# Redesigning a Minibinder for a DUF4268 Protein, Trial by Trial

Our target today is a DUF4268 domain-containing protein from the bacterial phylum Chloroflexota; the sequence shown may be one domain of it.

Target sequence: MPFSEIEQRYEDFFQLPLHNLGMDHELFSVEKGGGGRWHGFSTGFSGVLYRIAFLQGEKPAVRIVIDLSDREWNHRLFHRLSGRRDAIEAHLSHPLEWDCVEGRRRCIVSVVREGSIADPRETWPELQQWMIEWLLAFKRVFTPHLQELVE

The binder is a 65-residue minibinder made of three helices.

Starting binder sequence: DVDAGTAAGRRAAAEARQALMRMQFIKEMKAILKKHGVPYDKDMSFMQLLALVYKNDLLDEFVNQ

Structure prediction before any mutation:
Amino acid sequence: MPFSEIEQRYEDFFQLPLHNLGMDHELFSVEKGGGGRWHGFSTGFSGVLYRIAFLQGEKPAVRIVIDLSDREWNHRLFHRLSGRRDAIEAHLSHPLEWDCVEGRRRCIVSVVREGSIADPRETWPELQQWMIEWLLAFKRVFTPHLQELVE
Amino acid sequence: DVDAGTAAGRRAAAEARQALMRMQFIKEMKAILKKHGVPYDKDMSFMQLLALVYKNDLLDEFVNQ
């Protein structure tokens, strides 16, 4: 698949989630990267973003990303948030992937599923809805914890 | 009940959890629409309800519950 065609596929795919999440909505600040592979949404807290994404392995994901320039601050927030892990995962009735590696700046919590941007377009509505549902779930679950933990 | 000990069983369990989450969101969106007097069809899908909530400026209320 040519590079220009794959970039267009990402644009086409994300158009529906961005529209339905109100990308021009004042509470959400939309950011993109990775050649269109991910789009970020504000949590209301500096350096902390929700993301909807296709990961390098092509797998769809929804994430919360903690990525201030201050690595020690990111790690402290992540570890405080990890103290809420049981409550968060119980609310979601679903395990998450908690990733904060010593030596790395960013810390990430993810839900990941099978899928690929290269899948037939008729499979996209289900995947797009999955991303929207999980982004809403993340915002609902993480917001009260972030409000308590980020002073 | 789904056998969570196999790969197929784990996928079915994940799909069931996703469906429950979707039903909860549908219930909440319907409650908000009813509260604000916005008519909706009882058979509307998740995406149709979300579009209606957005169109009526109720997205913030739904998202921040």

The site has two main parts. One is the target's late helix, running through Gln129, Glu133, Leu136 and Arg140. The other is an early stretch around Leu16, Asn20 and His25. A loop with Ser93 and His94 lies at one edge. In the starting model, binder helix 1 meets the late helix and that loop, helix 2 reaches both main parts, and helix 3 touches His25 and the end of the late helix.

Every structure here is a prediction, and whether a replacement helps or hurts binding is judged by computation, not at the bench. Each trial is compared with the parent sequence, the best design so far. A set that does better becomes the new parent; any other set is dropped. Sometimes the predicted complex is too uncertain for its contacts to be read, and I say so.

1. The first trial pairs R22Q with L59E. In the parent sequence, binder Arg22 on helix 1 forms a salt bridge with the target's Glu133, while Leu59 on helix 3 only grazes Asn20. The double variant underperforms in silico by a wide margin, and the parent stays. Its contacts cannot be read. One likely factor is that glutamine has no charge to pair with Glu133.

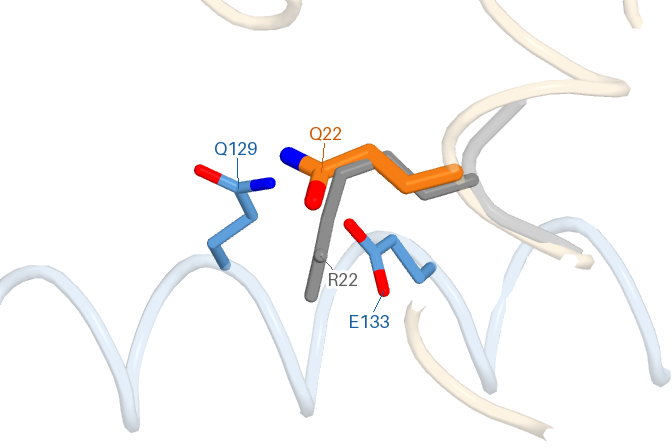
Figure 1. R22Q laid onto the earlier design's pose, near target residues Gln129 and Glu133, with the old side chain gray, the new one orange and the target blue. Only one of the repeated predictions is pictured each time, with dashes for its possible hydrogen bonds; only those that persist from model to model count as bonds in the text.

2. Next come F25K and Y54N. Phe25, on helix 1, lies against the target's Glu133, Leu136, Ala137 and Arg140; Tyr54, on helix 2, rests on Gly22. Computed binding goes down sharply, so neither replacement is kept. The new pose is unclear. Lysine probably suits position 25 poorly, since it brings a positive charge toward Arg140.

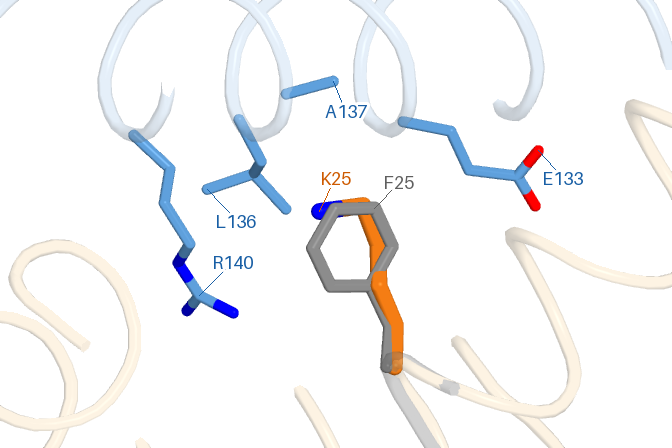
Figure 2. F25K laid onto the earlier design's pose, with target residues Glu133, Leu136, Ala137 and Arg140.

3. Trial 3 moves to helix 3 with D60G and F62M. Asp60 hydrogen-bonds to the target's His25. Phe62 covers Leu136, and its backbone hydrogen-bonds to Arg140. The pair is expected to reduce affinity, plainly though not drastically, and the parent sequence stands. Met62 keeps both of Phe62's contacts and Leu59 now meets Asp24, but Gly60 touches nothing lasting. The lost side chain at position 60 may be the cost, as glycine has none to offer His25.

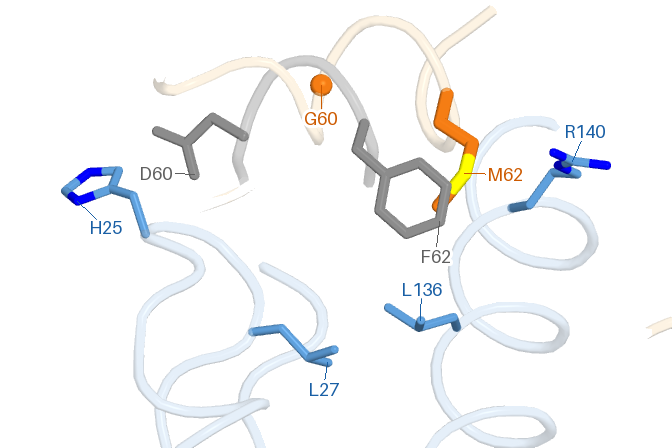
Figure 3. F62M and D60G, with target residues His25, Leu27, Leu136 and Arg140.

4. Here the replacements are E28K and A51W. Glu28 on helix 1 makes a salt bridge with the target's Arg140, and Ala51 on helix 2 lightly brushes Asn20. The modelled interaction gets much weaker, and the parent is unchanged. No reliable contacts emerge. Lysine at 28 would put like charge near Arg140, a plausible part of the problem.

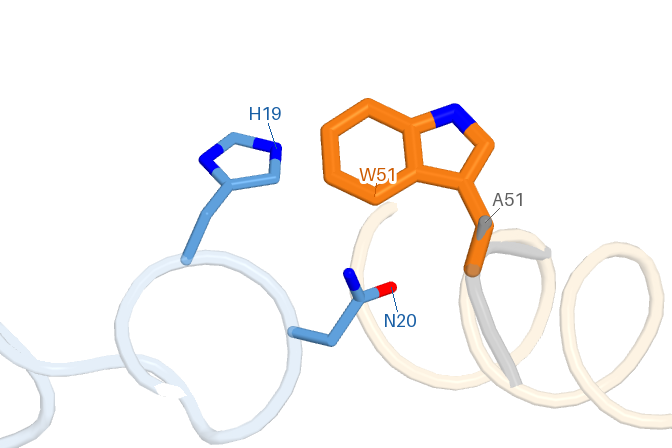
Figure 4. A51W laid onto the earlier design's pose, with target residues His19 and Asn20.

5. Position 28 returns in E28M, joined by L59Q. The old residues are the same Glu28, paired with Arg140, and Leu59, at the margin near Asn20. Far lower affinity is predicted, and both replacements are discarded. Again the pose is uncertain. Methionine carries no charge for Arg140, which may contribute, though L59Q could matter too.

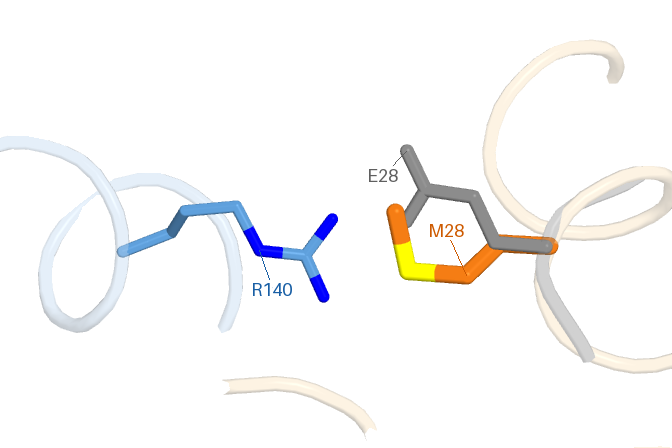
Figure 5. E28M laid onto the earlier design's pose, with target residue Arg140.

6. Four replacements arrive together: Q18Y/M47F/D60S/F62L. Gln18 lies on the target's Trp130 and hydrogen-bonds to Glu133 and Trp134. Met47 nestles among Leu16, Asn20, Gln129 and Ile132. Asp60 and Phe62 hold their contacts with His25, Leu136 and Arg140. This set falls far behind the parent in silico and is not carried forward. With no dependable pose, the model cannot say which change does the harm.

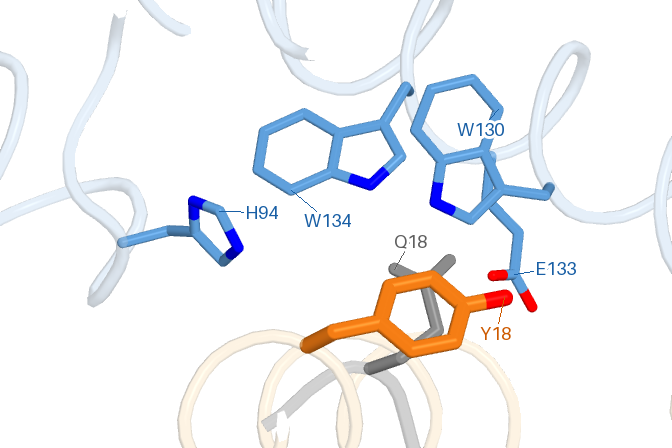
Figure 6. Q18Y, with target residues His94, Trp130, Glu133 and Trp134.

7. Trial 7 stays on helix 2 with M47E and L50I. Met47 sits against the target's Leu16, Asn20, Gln129 and Ile132, while Leu50 has only marginal contact with Asn20 and Ile132. Computed binding drops heavily, and the parent sequence survives. The new contacts are unresolved. A charged glutamate is likely a poor match for Leu16 and Ile132, both greasy.

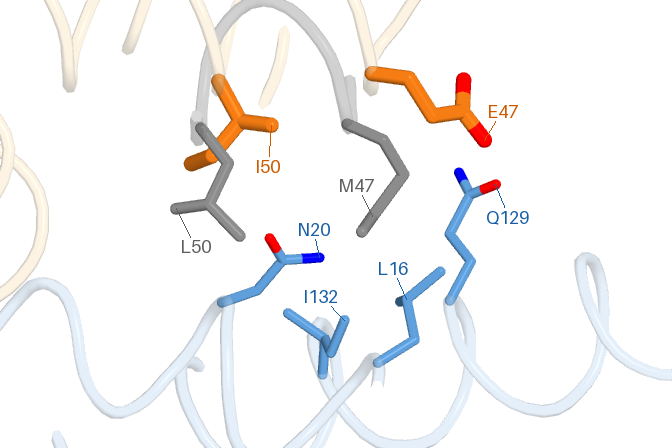
Figure 7. M47E and L50I, with target residues Leu16, Asn20, Gln129 and Ile132.

8. Now E28R is combined with F62P. Glu28 holds its salt bridge to the target's Arg140; Phe62 covers Leu136 and hydrogen-bonds to Arg140 through its backbone. The variant underperforms the parent by a large margin in the computation and is set aside. Its pose is not trustworthy. Arginine facing arginine probably repels, but the proline may be just as costly.

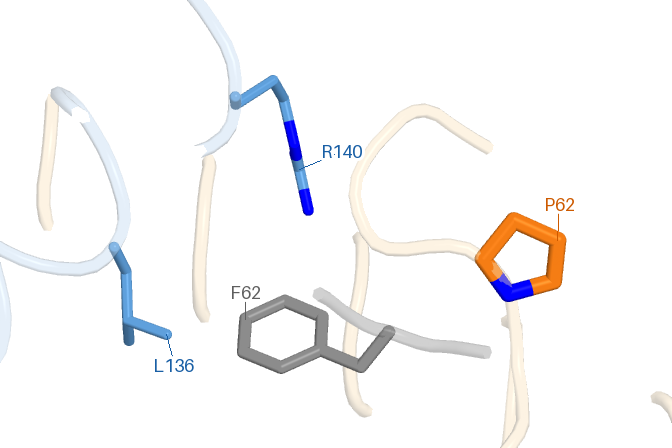
Figure 8. F62P laid onto the earlier design's pose, with target residues Leu136 and Arg140.

9. This set is M21V/R22N/N64K/Q65E. Met21 lies against the target's Glu133, Trp134 and Ala137, and Arg22 pairs with Glu133. Near the binder's end, Asn64 and Gln65 have slight contact with Lys139 and Arg140. The modelled interaction becomes far weaker, so the parent remains. Contacts cannot be assigned. Losing Arg22's charge may hurt, as asparagine cannot form its salt bridge, but four changes are tangled together.

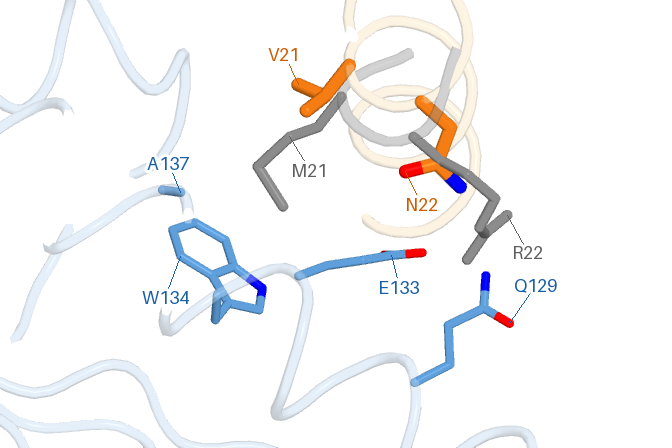
Figure 9. M21V and R22N laid onto the earlier design's pose, with target residues Gln129, Glu133, Trp134 and Ala137.

10. Q18Y/M21I/F62L/V63I comes next. Gln18 touches the target's Trp130, Glu133 and Trp134; Met21 meets Glu133, Trp134 and Ala137; Phe62 serves Leu136 and Arg140; and Val63 leans on Lys139. A large loss of affinity is predicted, and nothing is kept. The complex is poorly defined, and its contacts offer no explanation.

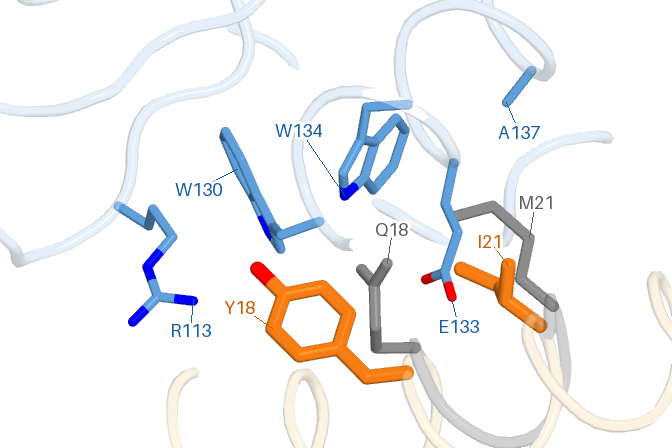
Figure 10. Q18Y and M21I laid onto the earlier design's pose, with target residues Arg113, Trp130, Glu133, Trp134 and Ala137.

11. Trial 11 is M21F/D41S/D60V/F62L. Met21, Asp60 and Phe62 have the roles already described, and Asp41 sits in a loop away from the target. In silico, the set does far worse than the parent, which continues. This time contacts are visible. Phe21 keeps Met21's neighbors and adds Leu92, but Val60 loses His25, Leu62 has little left beyond a light touch on Arg140, and Arg17 lets go of Ser93. The extra aromatic contact apparently does not make up for these losses, and no single replacement can be blamed.

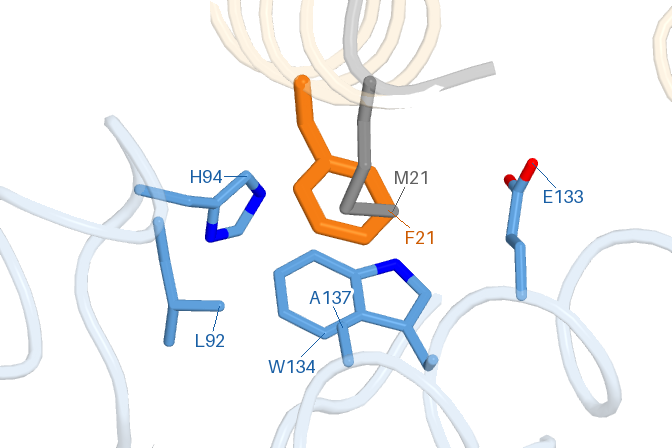
Figure 11. M21F, with target residues Leu92, His94, Glu133, Trp134 and Ala137.

12. Two tyrosines follow: R22Y and F25Y. Arg22 forms its salt bridge with the target's Glu133, and Phe25 covers Glu133, Leu136, Ala137 and Arg140. Affinity is expected to fall steeply, and the parent sequence holds. The pose is not clear enough to read. Tyr22 cannot replace the lost positive charge, which is one probable cause.

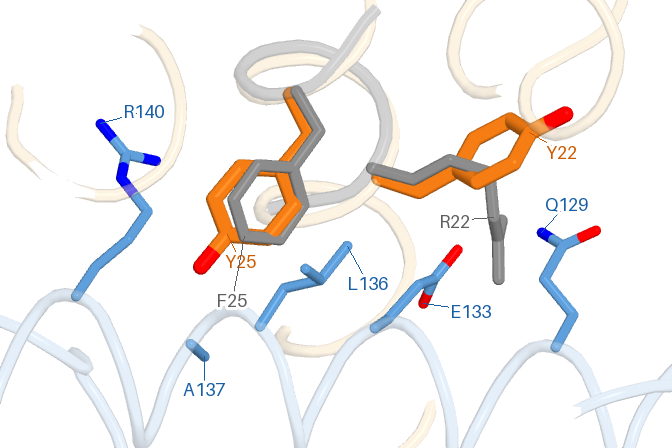
Figure 12. F25Y and R22Y, with target residues Gln129, Glu133, Leu136, Ala137 and Arg140.

13. The set here is Q18T/E28D/K42E/Y54K. Gln18 contacts the target's Trp130, Glu133 and Trp134; Glu28 pairs with Arg140; Lys42 touches nothing; and Tyr54 rests on Gly22. This variant outperforms the parent in silico, and all four replacements carry forward. Thr18 keeps only the hydrogen bond to Trp134, and Asp28 preserves the salt bridge. The side chain of Lys54 hydrogen-bonds to the backbone of His19 and Asn20 and also meets Met23. Those polar contacts may help, though the gain belongs to the set.

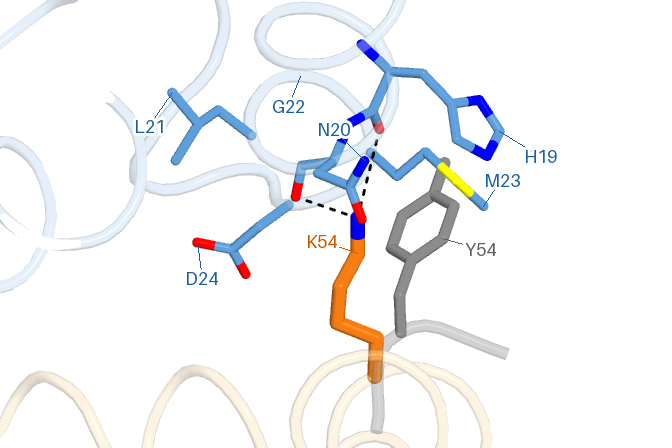
Figure 13. Y54K, with target residues His19, Asn20, Leu21, Gly22, Met23 and Asp24.

14. On the new parent, helix 1 receives E15R and L20K. Neither Glu15 nor Leu20 has a lasting contact with the target. Computed binding goes up, and the pair joins the parent sequence. Arg15 forms a salt bridge with the target's Glu114, and nearby Arg11 now touches Glu114 too; Lys20 remains free. Opposite charges near Glu114 are a reasonable explanation.

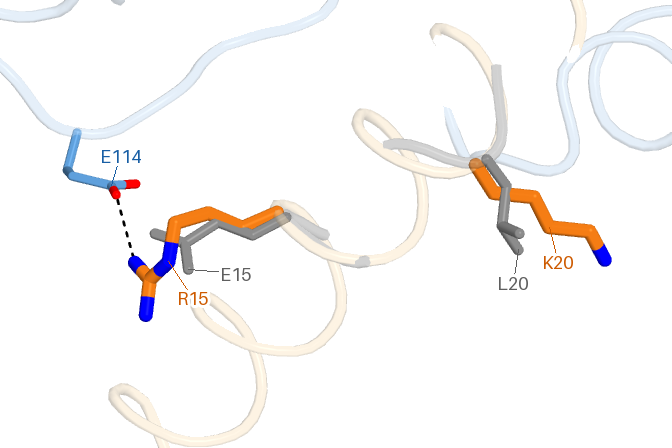
Figure 14. E15R and L20K, with target residue Glu114.

15. Trial 15 tests M21H and K54F. Met21 lies on the target's Glu133, Trp134 and Ala137, and Lys54 hydrogen-bonds to the backbone of His19 and Asn20. The modelled interaction weakens greatly, so both replacements are dropped. No clear pose appears. The side chain of Phe54 cannot form Lys54's hydrogen bonds, which may explain part of the loss.

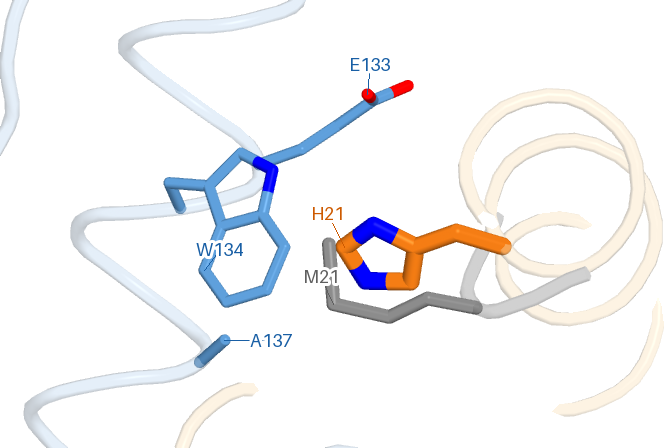
Figure 15. M21H laid onto the earlier design's pose, with target residues Glu133, Trp134 and Ala137.

16. Another foursome, R15P/R22M/F25W/F62N, changes residues that all touch the target. Arg15 pairs with Glu114 and Arg22 with Glu133; Phe25 meets Glu133, Ala137 and Arg140; Phe62 meets Leu136 and Arg140. The variant is predicted to bind far less well, and the parent stands. The contacts are indeterminate. Proline tends to disrupt a helix, so R15P is one suspect among four.

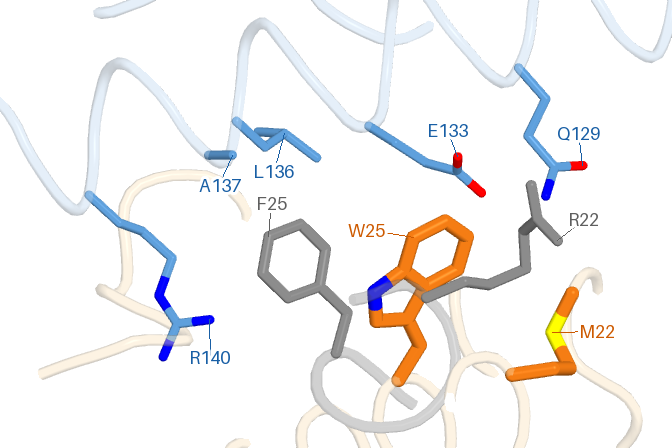
Figure 16. F25W and R22M laid onto the earlier design's pose, with target residues Gln129, Glu133, Leu136, Ala137 and Arg140.

17. A4P and F25L are next. Ala4 is clear of the target, while Phe25 contacts Glu133, Ala137 and Arg140. The pair is expected to enhance affinity, and it becomes the parent sequence. Leu25 keeps Glu133 and Arg140 but gives up Ala137; elsewhere Lys20 reaches Ser93, and Asp28 settles more closely on Arg140. Leucine is smaller yet still greasy, which may suit this spot, but the contacts do not fully explain the gain.

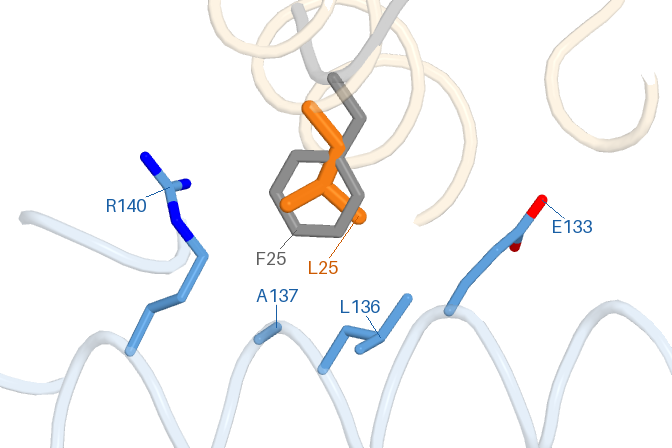
Figure 17. F25L, with target residues Glu133, Leu136, Ala137 and Arg140.

18. Trial 18 combines A14F and F62V. Ala14 has a faint contact with the target's His94, and Phe62 covers Leu136 and Arg140. The set does far worse than the parent in silico and is rejected. Phe14 gains a broad contact with His94, Val111, Val112, Arg113 and Trp130, whereas Val62 retains only the backbone hydrogen bond to Arg140. Valine's smaller side chain may cost more than the new phenylalanine brings, but the two changes are not separated.

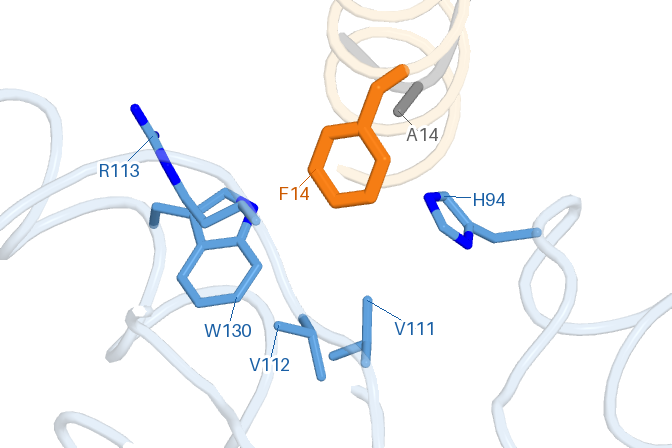
Figure 18. A14F, with target residues His94, Val111, Val112, Arg113 and Trp130.

The best design overall is therefore the parent sequence left by trial 17, with A4P/E15R/Q18T/L20K/F25L/E28D/K42E/Y54K. It is predicted to bind far better than the starting binder.

Final binder sequence: DVDPGTAAGRRAAARARTAKMRMQLIKDMKAILKKHGVPYDEDMSFMQLLALVKKNDLLDEFVNQ

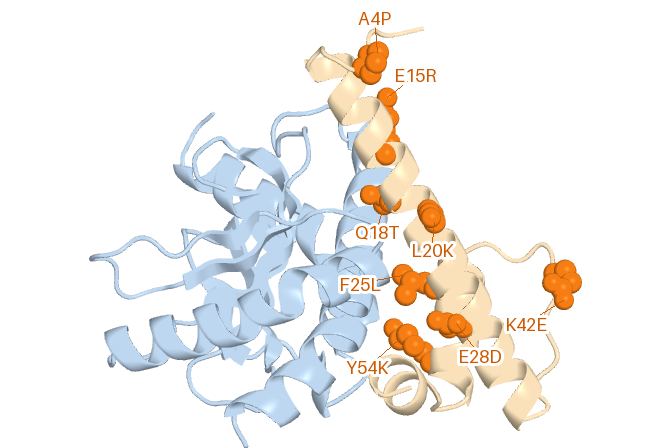
Figure 19. The whole final complex, with the target pale blue, the binder pale orange and the side chains that differ from the start shown as orange spheres.

So what does this target want from a binder? The predictions favor charge pairing along helix 1: arginine at 22 for the target's Glu133, and an acid at 28 for Arg140. Every uncharged replacement at 22, and every basic or uncharged one at 28, sits in a losing set. Positive charge near Glu114 also looks useful, although in the final model Arg11 makes that contact and Arg15's salt bridge is no longer seen.

Between those charges, the late helix favors greasy side chains of the right size. Methionine at 21 outlasts valine, isoleucine, phenylalanine and histidine; position 25 accepts leucine, while lysine, tyrosine and tryptophan all fall in losing sets. On helix 2, methionine at 47 meets Gln129 and Ile132, and lysine at 54 reaches the backbone of His19 and Asn20. On helix 3, phenylalanine at 62 covers Leu136 and Arg140, and none of its replacements is carried forward.

Position 60 is less settled. Glycine, serine and valine all appear in losing sets, yet in the final model Asp60 hydrogen-bonds through its backbone to Asp24 and lies close to the like charges of Asp24 and Glu26.

The predictions advise against losing or reversing the charges at 22 and 28, putting a charge at 47, or trimming Phe62 in the hope that a new contact elsewhere will compensate. Most of these replacements were tried in company, so each lesson is a lead to test one change at a time, and then at the bench.